# Redesigning an antibody Fv against a DUF503 protein

The starting design was an antibody Fv modelled against a bacterial DUF503 domain-containing protein. Every structure and every verdict on binding here came from computation, not measurement.

Target: MVVGSLEIDILIPGSQNLKEKRKIVKSLKDKVRAKFNVSICEVDFHEKWQRALIGISCVNSKRKEIEIIFEKIKNLIRGNGEVVVIREIGNFFYIKS

Starting design: VH: EVQLVESGGGLVQPGGSLRLSCAASGFTISSYWMSWVRQAPGKGLEWVSVINKDGSTYYADSVKGRFTISRHNSKNTLYLQMNSLRAEDTAVYYCARIRFAMDVWGQGTTVTVSS VL: DIVMTQSPSFLSASVGDRVTITCRASQGIDLFLAWYQQKPGKAPKLLIYAASKLESGVPSRFSGSGSGTEFTLTISSLQPEDFATYYCQQVYNRNRLTFGQGTKLEIK

The two are predicted to dock like this:
Amino acid sequence: MVVGSLEIDILIPGSQNLKEKRKIVKSLKDKVRAKFNVSICEVDFHEKWQRALIGISCVNSKRKEIEIIFEKIKNLIRGNGEVVVIREIGNFFYIKS
Amino acid sequence: EVQLVESGGGLVQPGGSLRLSCAASGFTISSYWMSWVRQAPGKGLEWVSVINKDGSTYYADSVKGRFTISRHNSKNTLYLQMNSLRAEDTAVYYCARIRFAMDVWGQGTTVTVSS
Amino acid sequence: DIVMTQSPSFLSASVGDRVTITCRASQGIDLFLAWYQQKPGKAPKLLIYAASKLESGVPSRFSGSGSGTEFTLTISSLQPEDFATYYCQQVYNRNRLTFGQGTKLEIK
């Protein structure tokens, strides 16, 4: 079993308060969950109005399948007109049966 | 093609009024923050005003109370109403779209305030 | 207001030179810094947003770096068409946007 994790560090330039940020982050998470079978949440910068760290995880039998899913997720987030992606970090964990 | 075109500049006396227009094509102005920026002859860029997506407006101190930014969504046009004009308002006025920064600019319209 | 200060105000350099322009913010602005190029008689053109992200269609010899209060624009190999005035701008407080005073770059 392979577990993948992906962290995506984003700027939210149009947000000027936490309420606006929460709306944008929620919309982004909902769009990802609608297309992909992954776990997703905001994992850091909760107090920042204009920044968020988004954490994503999924499991598969093959690392290549996770890489395909993560690349599609990165492209969906990069294409969002409300956010700027500044960093993307992926890791994989191999678990033997 | 994304484009902004300003109009309405001209010569006006101190204390007069003028309305600038900025026609947008290739995008919907209500989907973005829109701004006016001016540049006096031989000087740098000076931010004037911004209108956000929900219609809230903000102004530089030098123009607050005299200038009003607005938009007409069905005409896809941004406006700057300038009242009580002063010699120091003489400048080229640009409109700009703000996505992550000011990514689209018009070519500017010249306002001259002189007796 | 967040005051943006550019250095130098005027710069003369030769084709092929590496050129660096500095921008300082009076308070922390994270990565919310943009760079613009303006040629005489023309509107400004966006070069860099988010301190280091290159705008589409901008040559790769342009780069930006920095965060917080200190930022730089670098031209790695100066070309004749890079003669212009360069402005930094904070976009951290969109309710009160501010520009640097400009840096005029002259090609020898």

Numbering runs sequentially along each chain. Antibody residues are labelled heavy or light, and unlabelled residues belong to the target.

The Fv sat across a patch of strands and loops. Heavy F100, in CDR-H3, packed on P13, G81, V83 and V84, while heavy W33 rested on Q16 and heavy K53 formed a salt bridge with E82. In CDR-L1, light L31 covered L11 and I86, and light F32 met L11, P13 and Q50. Light Y49 and light K53 lay against V84, the lysine also hydrogen-bonding to the V85 backbone. In CDR-L3, light Y92 made a backbone hydrogen bond to Q50, and light R94 lay over P13 and G14, bonding to the P13 backbone.

Each round mutated the incumbent, the best design so far, and was compared with it.

## Round 1: heavy F100T, light Y49R

With heavy F100T and light Y49R, predicted affinity for the target fell sharply, and the starting design remained the incumbent. The variant could not be docked reliably, so its contacts were unknown. Both original rings had rested on V84, in CDR-H3 and the light framework respectively. A short threonine and a charged arginine probably made poor partners for that nonpolar surface.

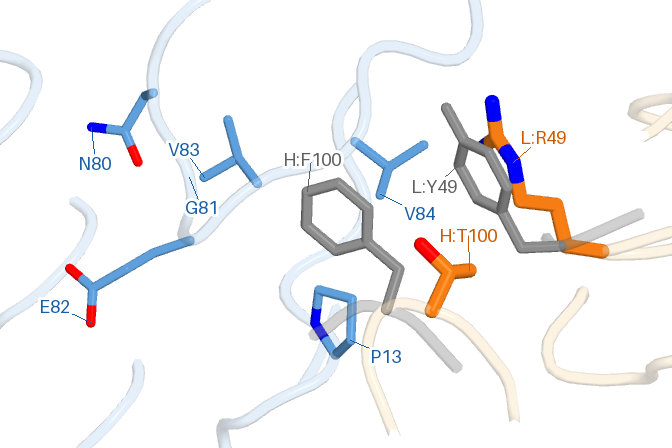
Heavy F100T and light Y49R near P13 and N80 through V84, with old side chains gray, new ones orange and target residues blue. Each close-up shows one of several predicted models, with close polar atoms joined by dashes; the text goes by what most predictions agree on, which may be fewer bonds.

## Round 2: heavy F100Y, light F32Y

The variant with heavy F100Y and light F32Y was predicted to bind less strongly than the incumbent and was dropped. Each mutation added a hydroxyl. Light Y32 kept its packing and gained hydrogen bonds to the backbone of I12 and Q50, but heavy Y100 held only V84, leaving P13, G81 and V83. The new bonds may not have repaid the lost packing and the cost of stripping water from polar groups.

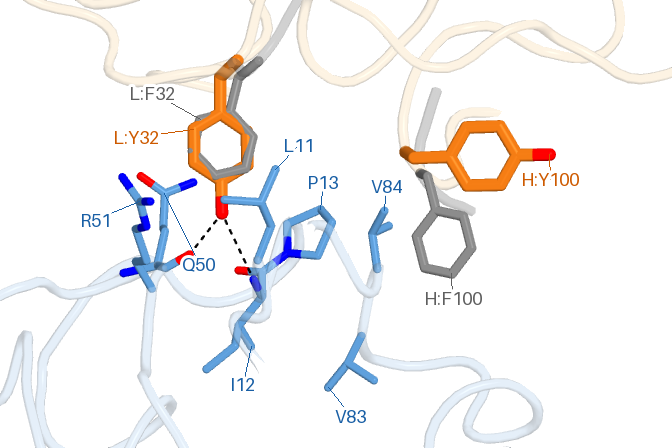
Light F32Y and heavy F100Y with L11, I12, P13, Q50, V83 and V84.

## Round 3: heavy K53R, light F32V

For heavy K53R with light F32V, computed affinity improved, making this the new incumbent. Heavy R53, in CDR-H2, preserved the salt bridge with E82. Light V32 still packed on L11 and P13 but no longer on Q50. Nearby, light Y92 gained a backbone hydrogen bond to Q16, and light R94 stopped packing on P13. The compact valine may have let CDR-L3 settle differently, though neither mutation was tested alone.

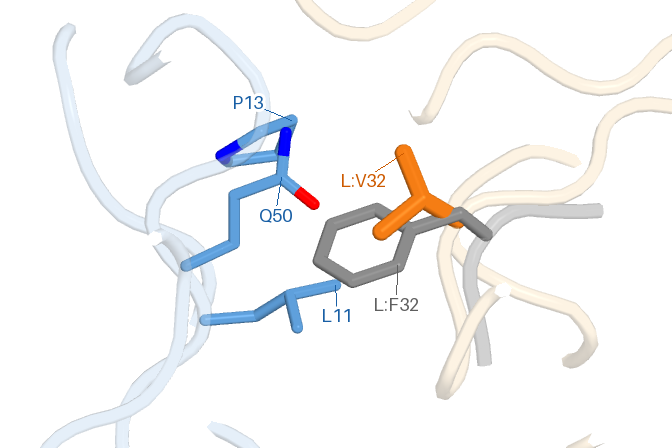
Light F32V beside L11, P13 and Q50.

## Round 4: heavy W33H, light K53W

As a result of heavy W33H and light K53W, much predicted affinity was lost, and the incumbent stood. No dependable pose emerged. Histidine offered a smaller surface than the CDR-H1 tryptophan that had covered Q16. In CDR-L2, a rigid indole replaced the flexible lysine that had lain along V84 and reached the V85 backbone. Either change could have disrupted the fit.

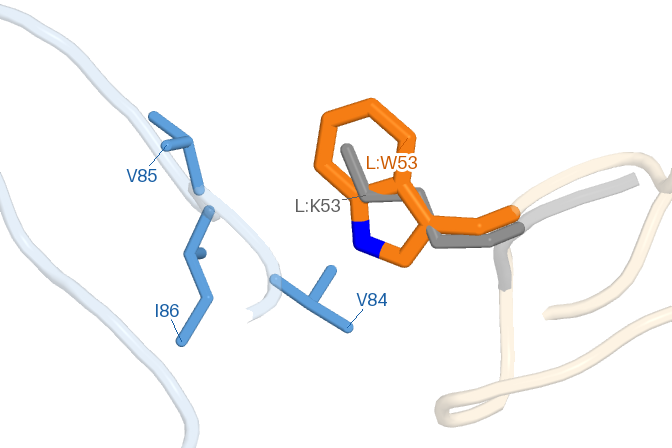
Light K53W beside V84, V85 and I86.

## Round 5: heavy F100Y, light Y92N

The variant carrying heavy F100Y and light Y92N was scored against the incumbent, and its predicted binding was judged far worse. Heavy Y100 kept P13 and V84 and bonded to the V83 backbone, but gave up packing on G81, E82 and V83. Light N92 retained the backbone bonds to Q16 and Q50, and traded packing on Q50 for a side-chain hydrogen bond. As in round 2, polar contacts seemed a poor exchange for close packing, and the pair was discarded.

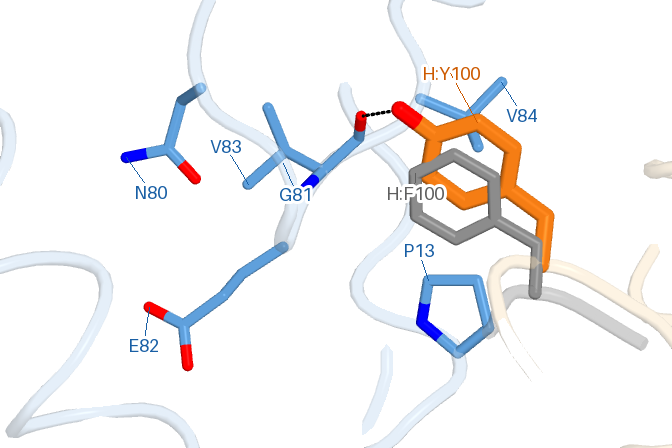
Heavy F100Y against P13 and N80 through V84.

## Round 6: light V91Q, light Y92S

With light V91Q and light Y92S, modelled affinity rose, and both mutations entered the incumbent. Light Q91, like the valine before it, only grazed the target. Light S92 kept the backbone bonds to Q16 and Q50 and hydrogen-bonded to Q50 in place of the ring's packing. Meanwhile light D30 gained a salt bridge with K48, light V32 packed on Q50, and light R94 returned to P13.

Asparagine had also bonded to Q50 in round 5, so that bond alone did not ensure a gain. Serine's small size, perhaps helped by the glutamine, may have let the neighbouring loops close in.

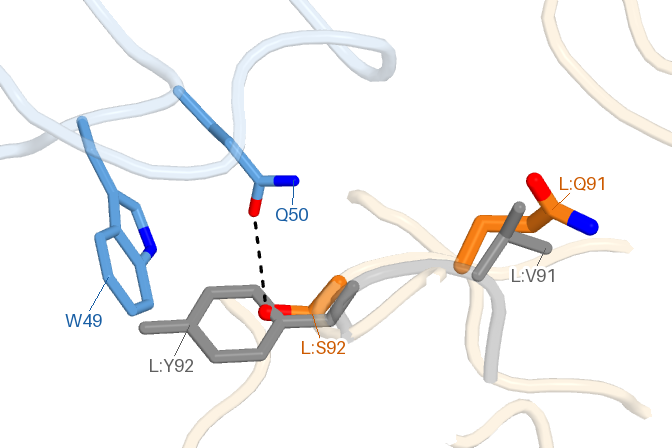
Light Y92S and light V91Q near W49 and Q50.

## Round 7: light D30E, light N93G

The light D30E and light N93G variant was expected to bind less strongly than the incumbent and was set aside. In CDR-L1, light D30 had bridged K48 and R51. The longer glutamate kept K48 and packed on Q50 but missed R51. Light residue 93 only brushed Q16 either way, yet light S92 lost its backbone bonds and light R94 left P13. Glycine may have loosened CDR-L3, and new contacts, including light R94 on W49 and heavy W33 on G14, did not appear to compensate.

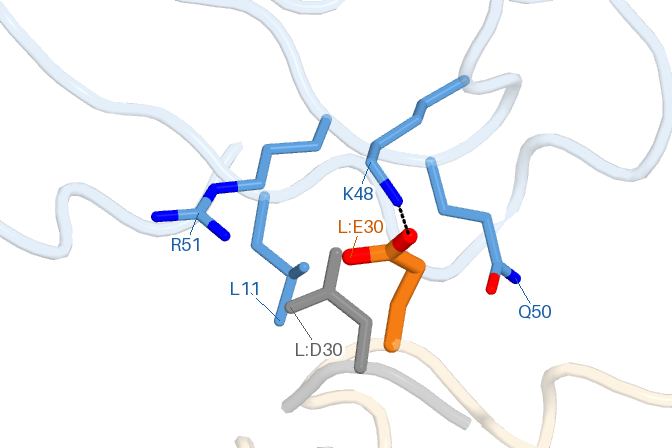
Light D30E among L11, K48, Q50 and R51.

## Round 8: light L31F, light S92A

For light L31F with light S92A, predicted affinity declined, leaving the incumbent in place. Light F31 packed on L11 and I86 as leucine had, finding no new partner. Light A92 kept the backbone bonds but had no hydroxyl to offer Q50, and light V32 also slipped off Q50. A weaker hold on that glutamine was a plausible cause, although the bulkier ring could have contributed.

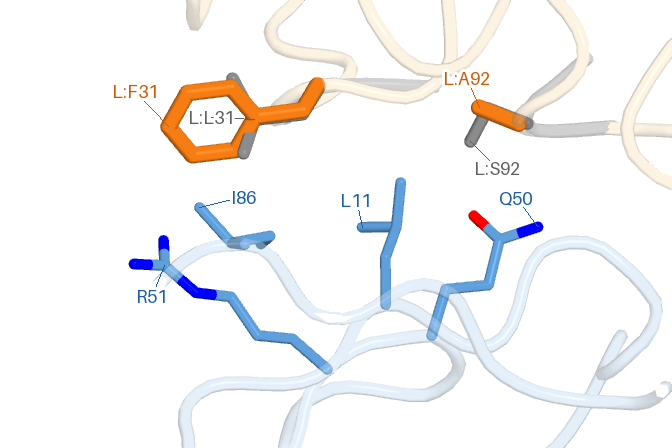
Light L31F and light S92A with L11, Q50, R51 and I86.

## Round 9: heavy F100S, light L31V

Heavy F100S and light L31V brought a large loss of computed affinity and were not kept. Heavy S100 merely skimmed V84, and light V31 reached L11 but not I86. The pose shifted: heavy W33 moved from Q16 to G14 and E82, heavy R53 met G81, light D30 lost K48, and light V32 left Q50. Shrinking both hydrophobic side chains probably removed the anchors that positioned the Fv.

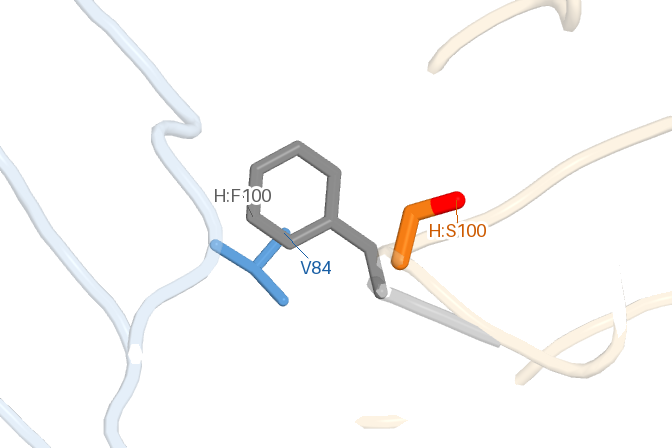
Heavy F100S near V84, with the old binder laid onto the new pose.

## Round 10: heavy I98G, light R94S

When heavy I98G and light R94S were scored, predicted binding was judged far worse, so the incumbent stayed. The variant had no trustworthy pose. Light R94 had stretched across P13, G14 and Q16, with a backbone bond to Q16, and serine was probably too short to cover that loop. Heavy I98 had made no consistent target contact, but may have supported the shape of CDR-H3.

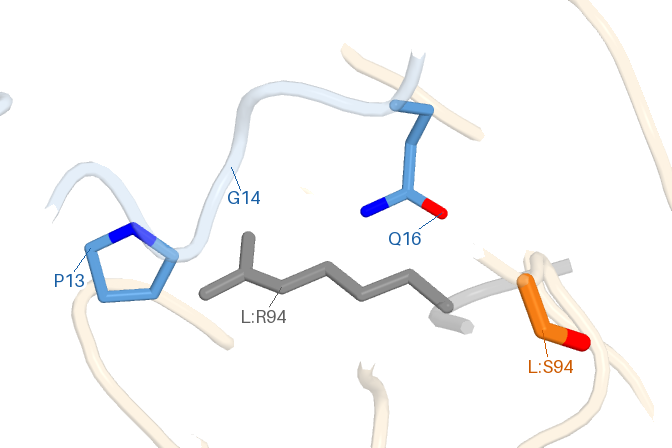
Light R94S near P13, G14 and Q16, with the variant laid onto the earlier design's pose.

## Round 11: light L31N, light N93L

With light L31N and light N93L, expected affinity fell steeply, and neither was carried forward. Light N31 kept L11 but lost I86, putting a polar amide against a hydrophobic strand surface. Light L93 only grazed Q16 and W49, apparently offering little in return.

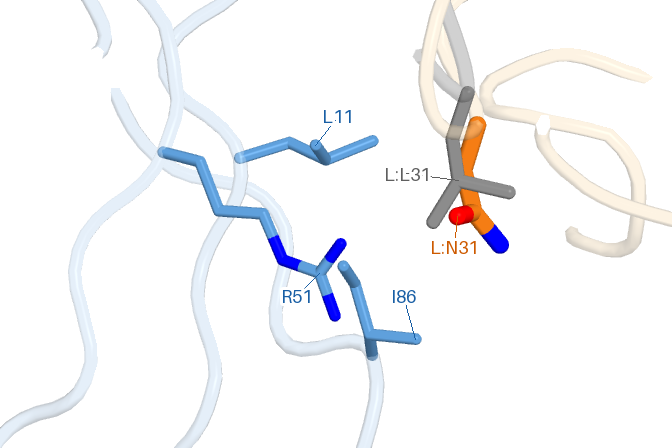
Light L31N beside L11, R51 and I86.

## Round 12: heavy R53K, light S52I

The variant with heavy R53K and light S52I was predicted to bind more strongly and became the incumbent. Heavy K53 restored the starting residue and kept the salt bridge with E82. In CDR-L2, light S52 had made no lasting contact, whereas isoleucine just reached I86. Extra nonpolar cover may have helped, but so faint a contact did not fully explain the gain.

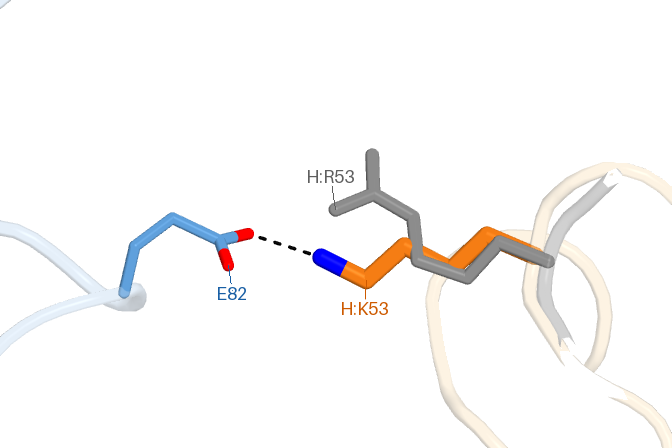
Heavy R53K opposite E82.

## Round 13: light L31I, light S92I

For light L31I with light S92I, modelled affinity declined sharply, and the incumbent held. Light I31 still packed on L11 and I86. Light I92 preserved the backbone bonds but lacked the side-chain bond to Q50, and light V32 lost both P13 and Q50. Isoleucine branches close to the backbone, so either mutation could have crowded the valine out of position.

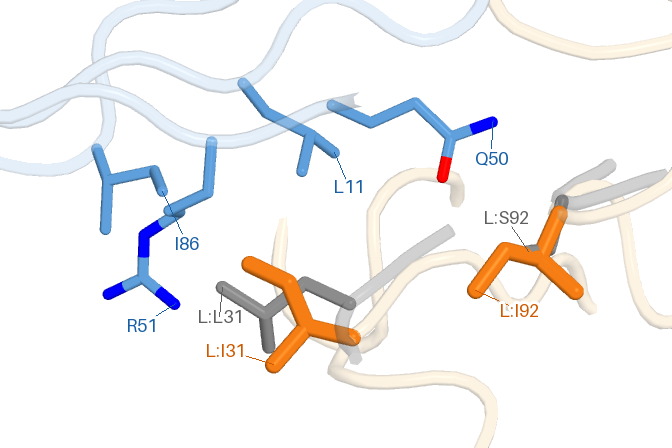
Light L31I and light S92I with L11, Q50, R51 and I86.

## Round 14: light S92F, light R94F

As a result of light S92F and light R94F, predicted affinity was heavily reduced, and the variant was discarded. Light F92 lost its hydrogen bonds and scarcely met Q50. Light F94 packed only on Q16, without the backbone bond, and light D30 lost K48. These rigid rings seemed unable to follow the target's loops as serine and arginine had.

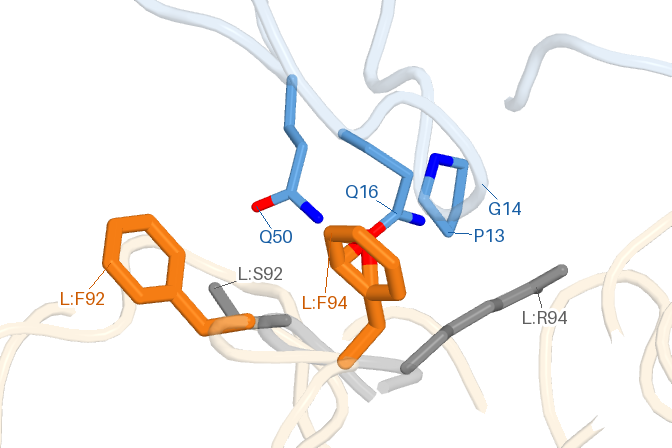
Light R94F and light S92F with P13, G14, Q16 and Q50.

## Round 15: light D30E, light L31I

Scored against the incumbent, light D30E with light L31I was judged far worse in predicted binding and was dropped. Glutamate again kept K48 and missed R51, suggesting that aspartate's shorter reach suited that basic pair. Light I31 retained L11 and I86, but light V32 left Q50, as in round 13, hinting that the isoleucine disturbed CDR-L1.

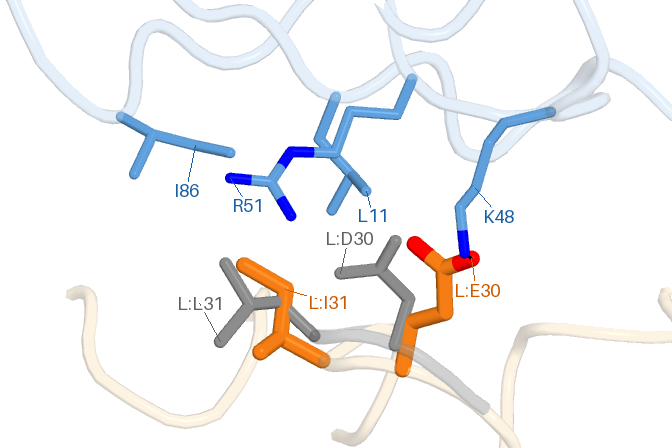
Light D30E and light L31I with L11, K48, R51 and I86.

## Round 16: light V32A, light N93F

With light V32A and light N93F, computed affinity fell substantially, and the incumbent was retained. Light A32 lost L11 and P13 and only brushed Q50. Light F93 packed on W49, where asparagine had merely grazed Q16. That new aromatic contact probably could not offset the gap left by alanine.

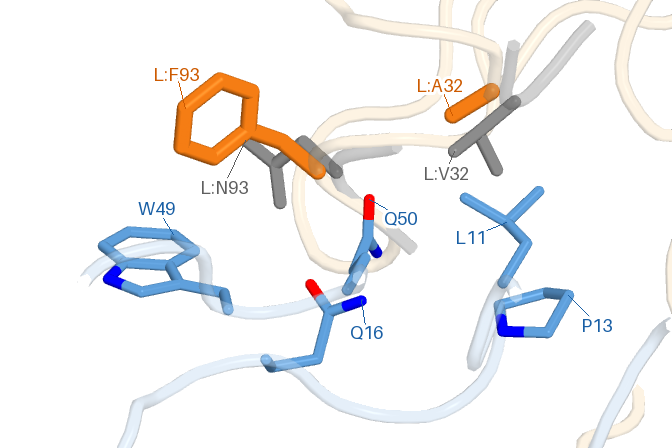
Light V32A and light N93F with L11, P13, Q16, W49 and Q50.

## The final design

The best design came from round 12. It had a confidently modelled interface and was predicted to bind far better than the start. It carried light F32V, light S52I, light V91Q and light Y92S, with the heavy chain back at its starting sequence.

Final design: VH: EVQLVESGGGLVQPGGSLRLSCAASGFTISSYWMSWVRQAPGKGLEWVSVINKDGSTYYADSVKGRFTISRHNSKNTLYLQMNSLRAEDTAVYYCARIRFAMDVWGQGTTVTVSS VL: DIVMTQSPSFLSASVGDRVTITCRASQGIDLVLAWYQQKPGKAPKLLIYAAIKLESGVPSRFSGSGSGTEFTLTISSLQPEDFATYYCQQQSNRNRLTFGQGTKLEIK

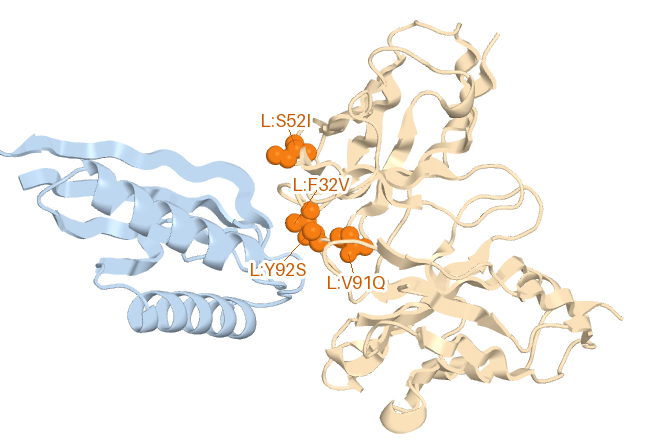
The whole final complex, with the target pale blue, the binder pale orange and side chains that differ from the start as orange spheres.

## What this target wants

Because mutations came in pairs, each single-position preference is an inference. The predictions favored a well-fitted hydrophobic core: phenylalanine at heavy 100 over P13 and G81 through V84, leucine at light 31 on L11 and I86, and valine at light 32 against L11, P13 and Q50. Light Y49, light A50 and light K53 completed the cover of V84, and heavy W33 covered Q16.

Around that core, they favored polar side chains of the right reach: aspartate at light 30 for K48 and R51, a positive charge at heavy 53 for E82, a small serine at light 92 for Q50, and a long arginine at light 94 along P13, G14 and Q16.

They disfavored smaller or more polar residues at heavy 100, every tested replacement of light L31, alanine at light 32, glutamate at light 30, and nonpolar replacements for light S92. Extra hydrogen bonds did not improve predicted binding when heavy 100 gave up its close packing.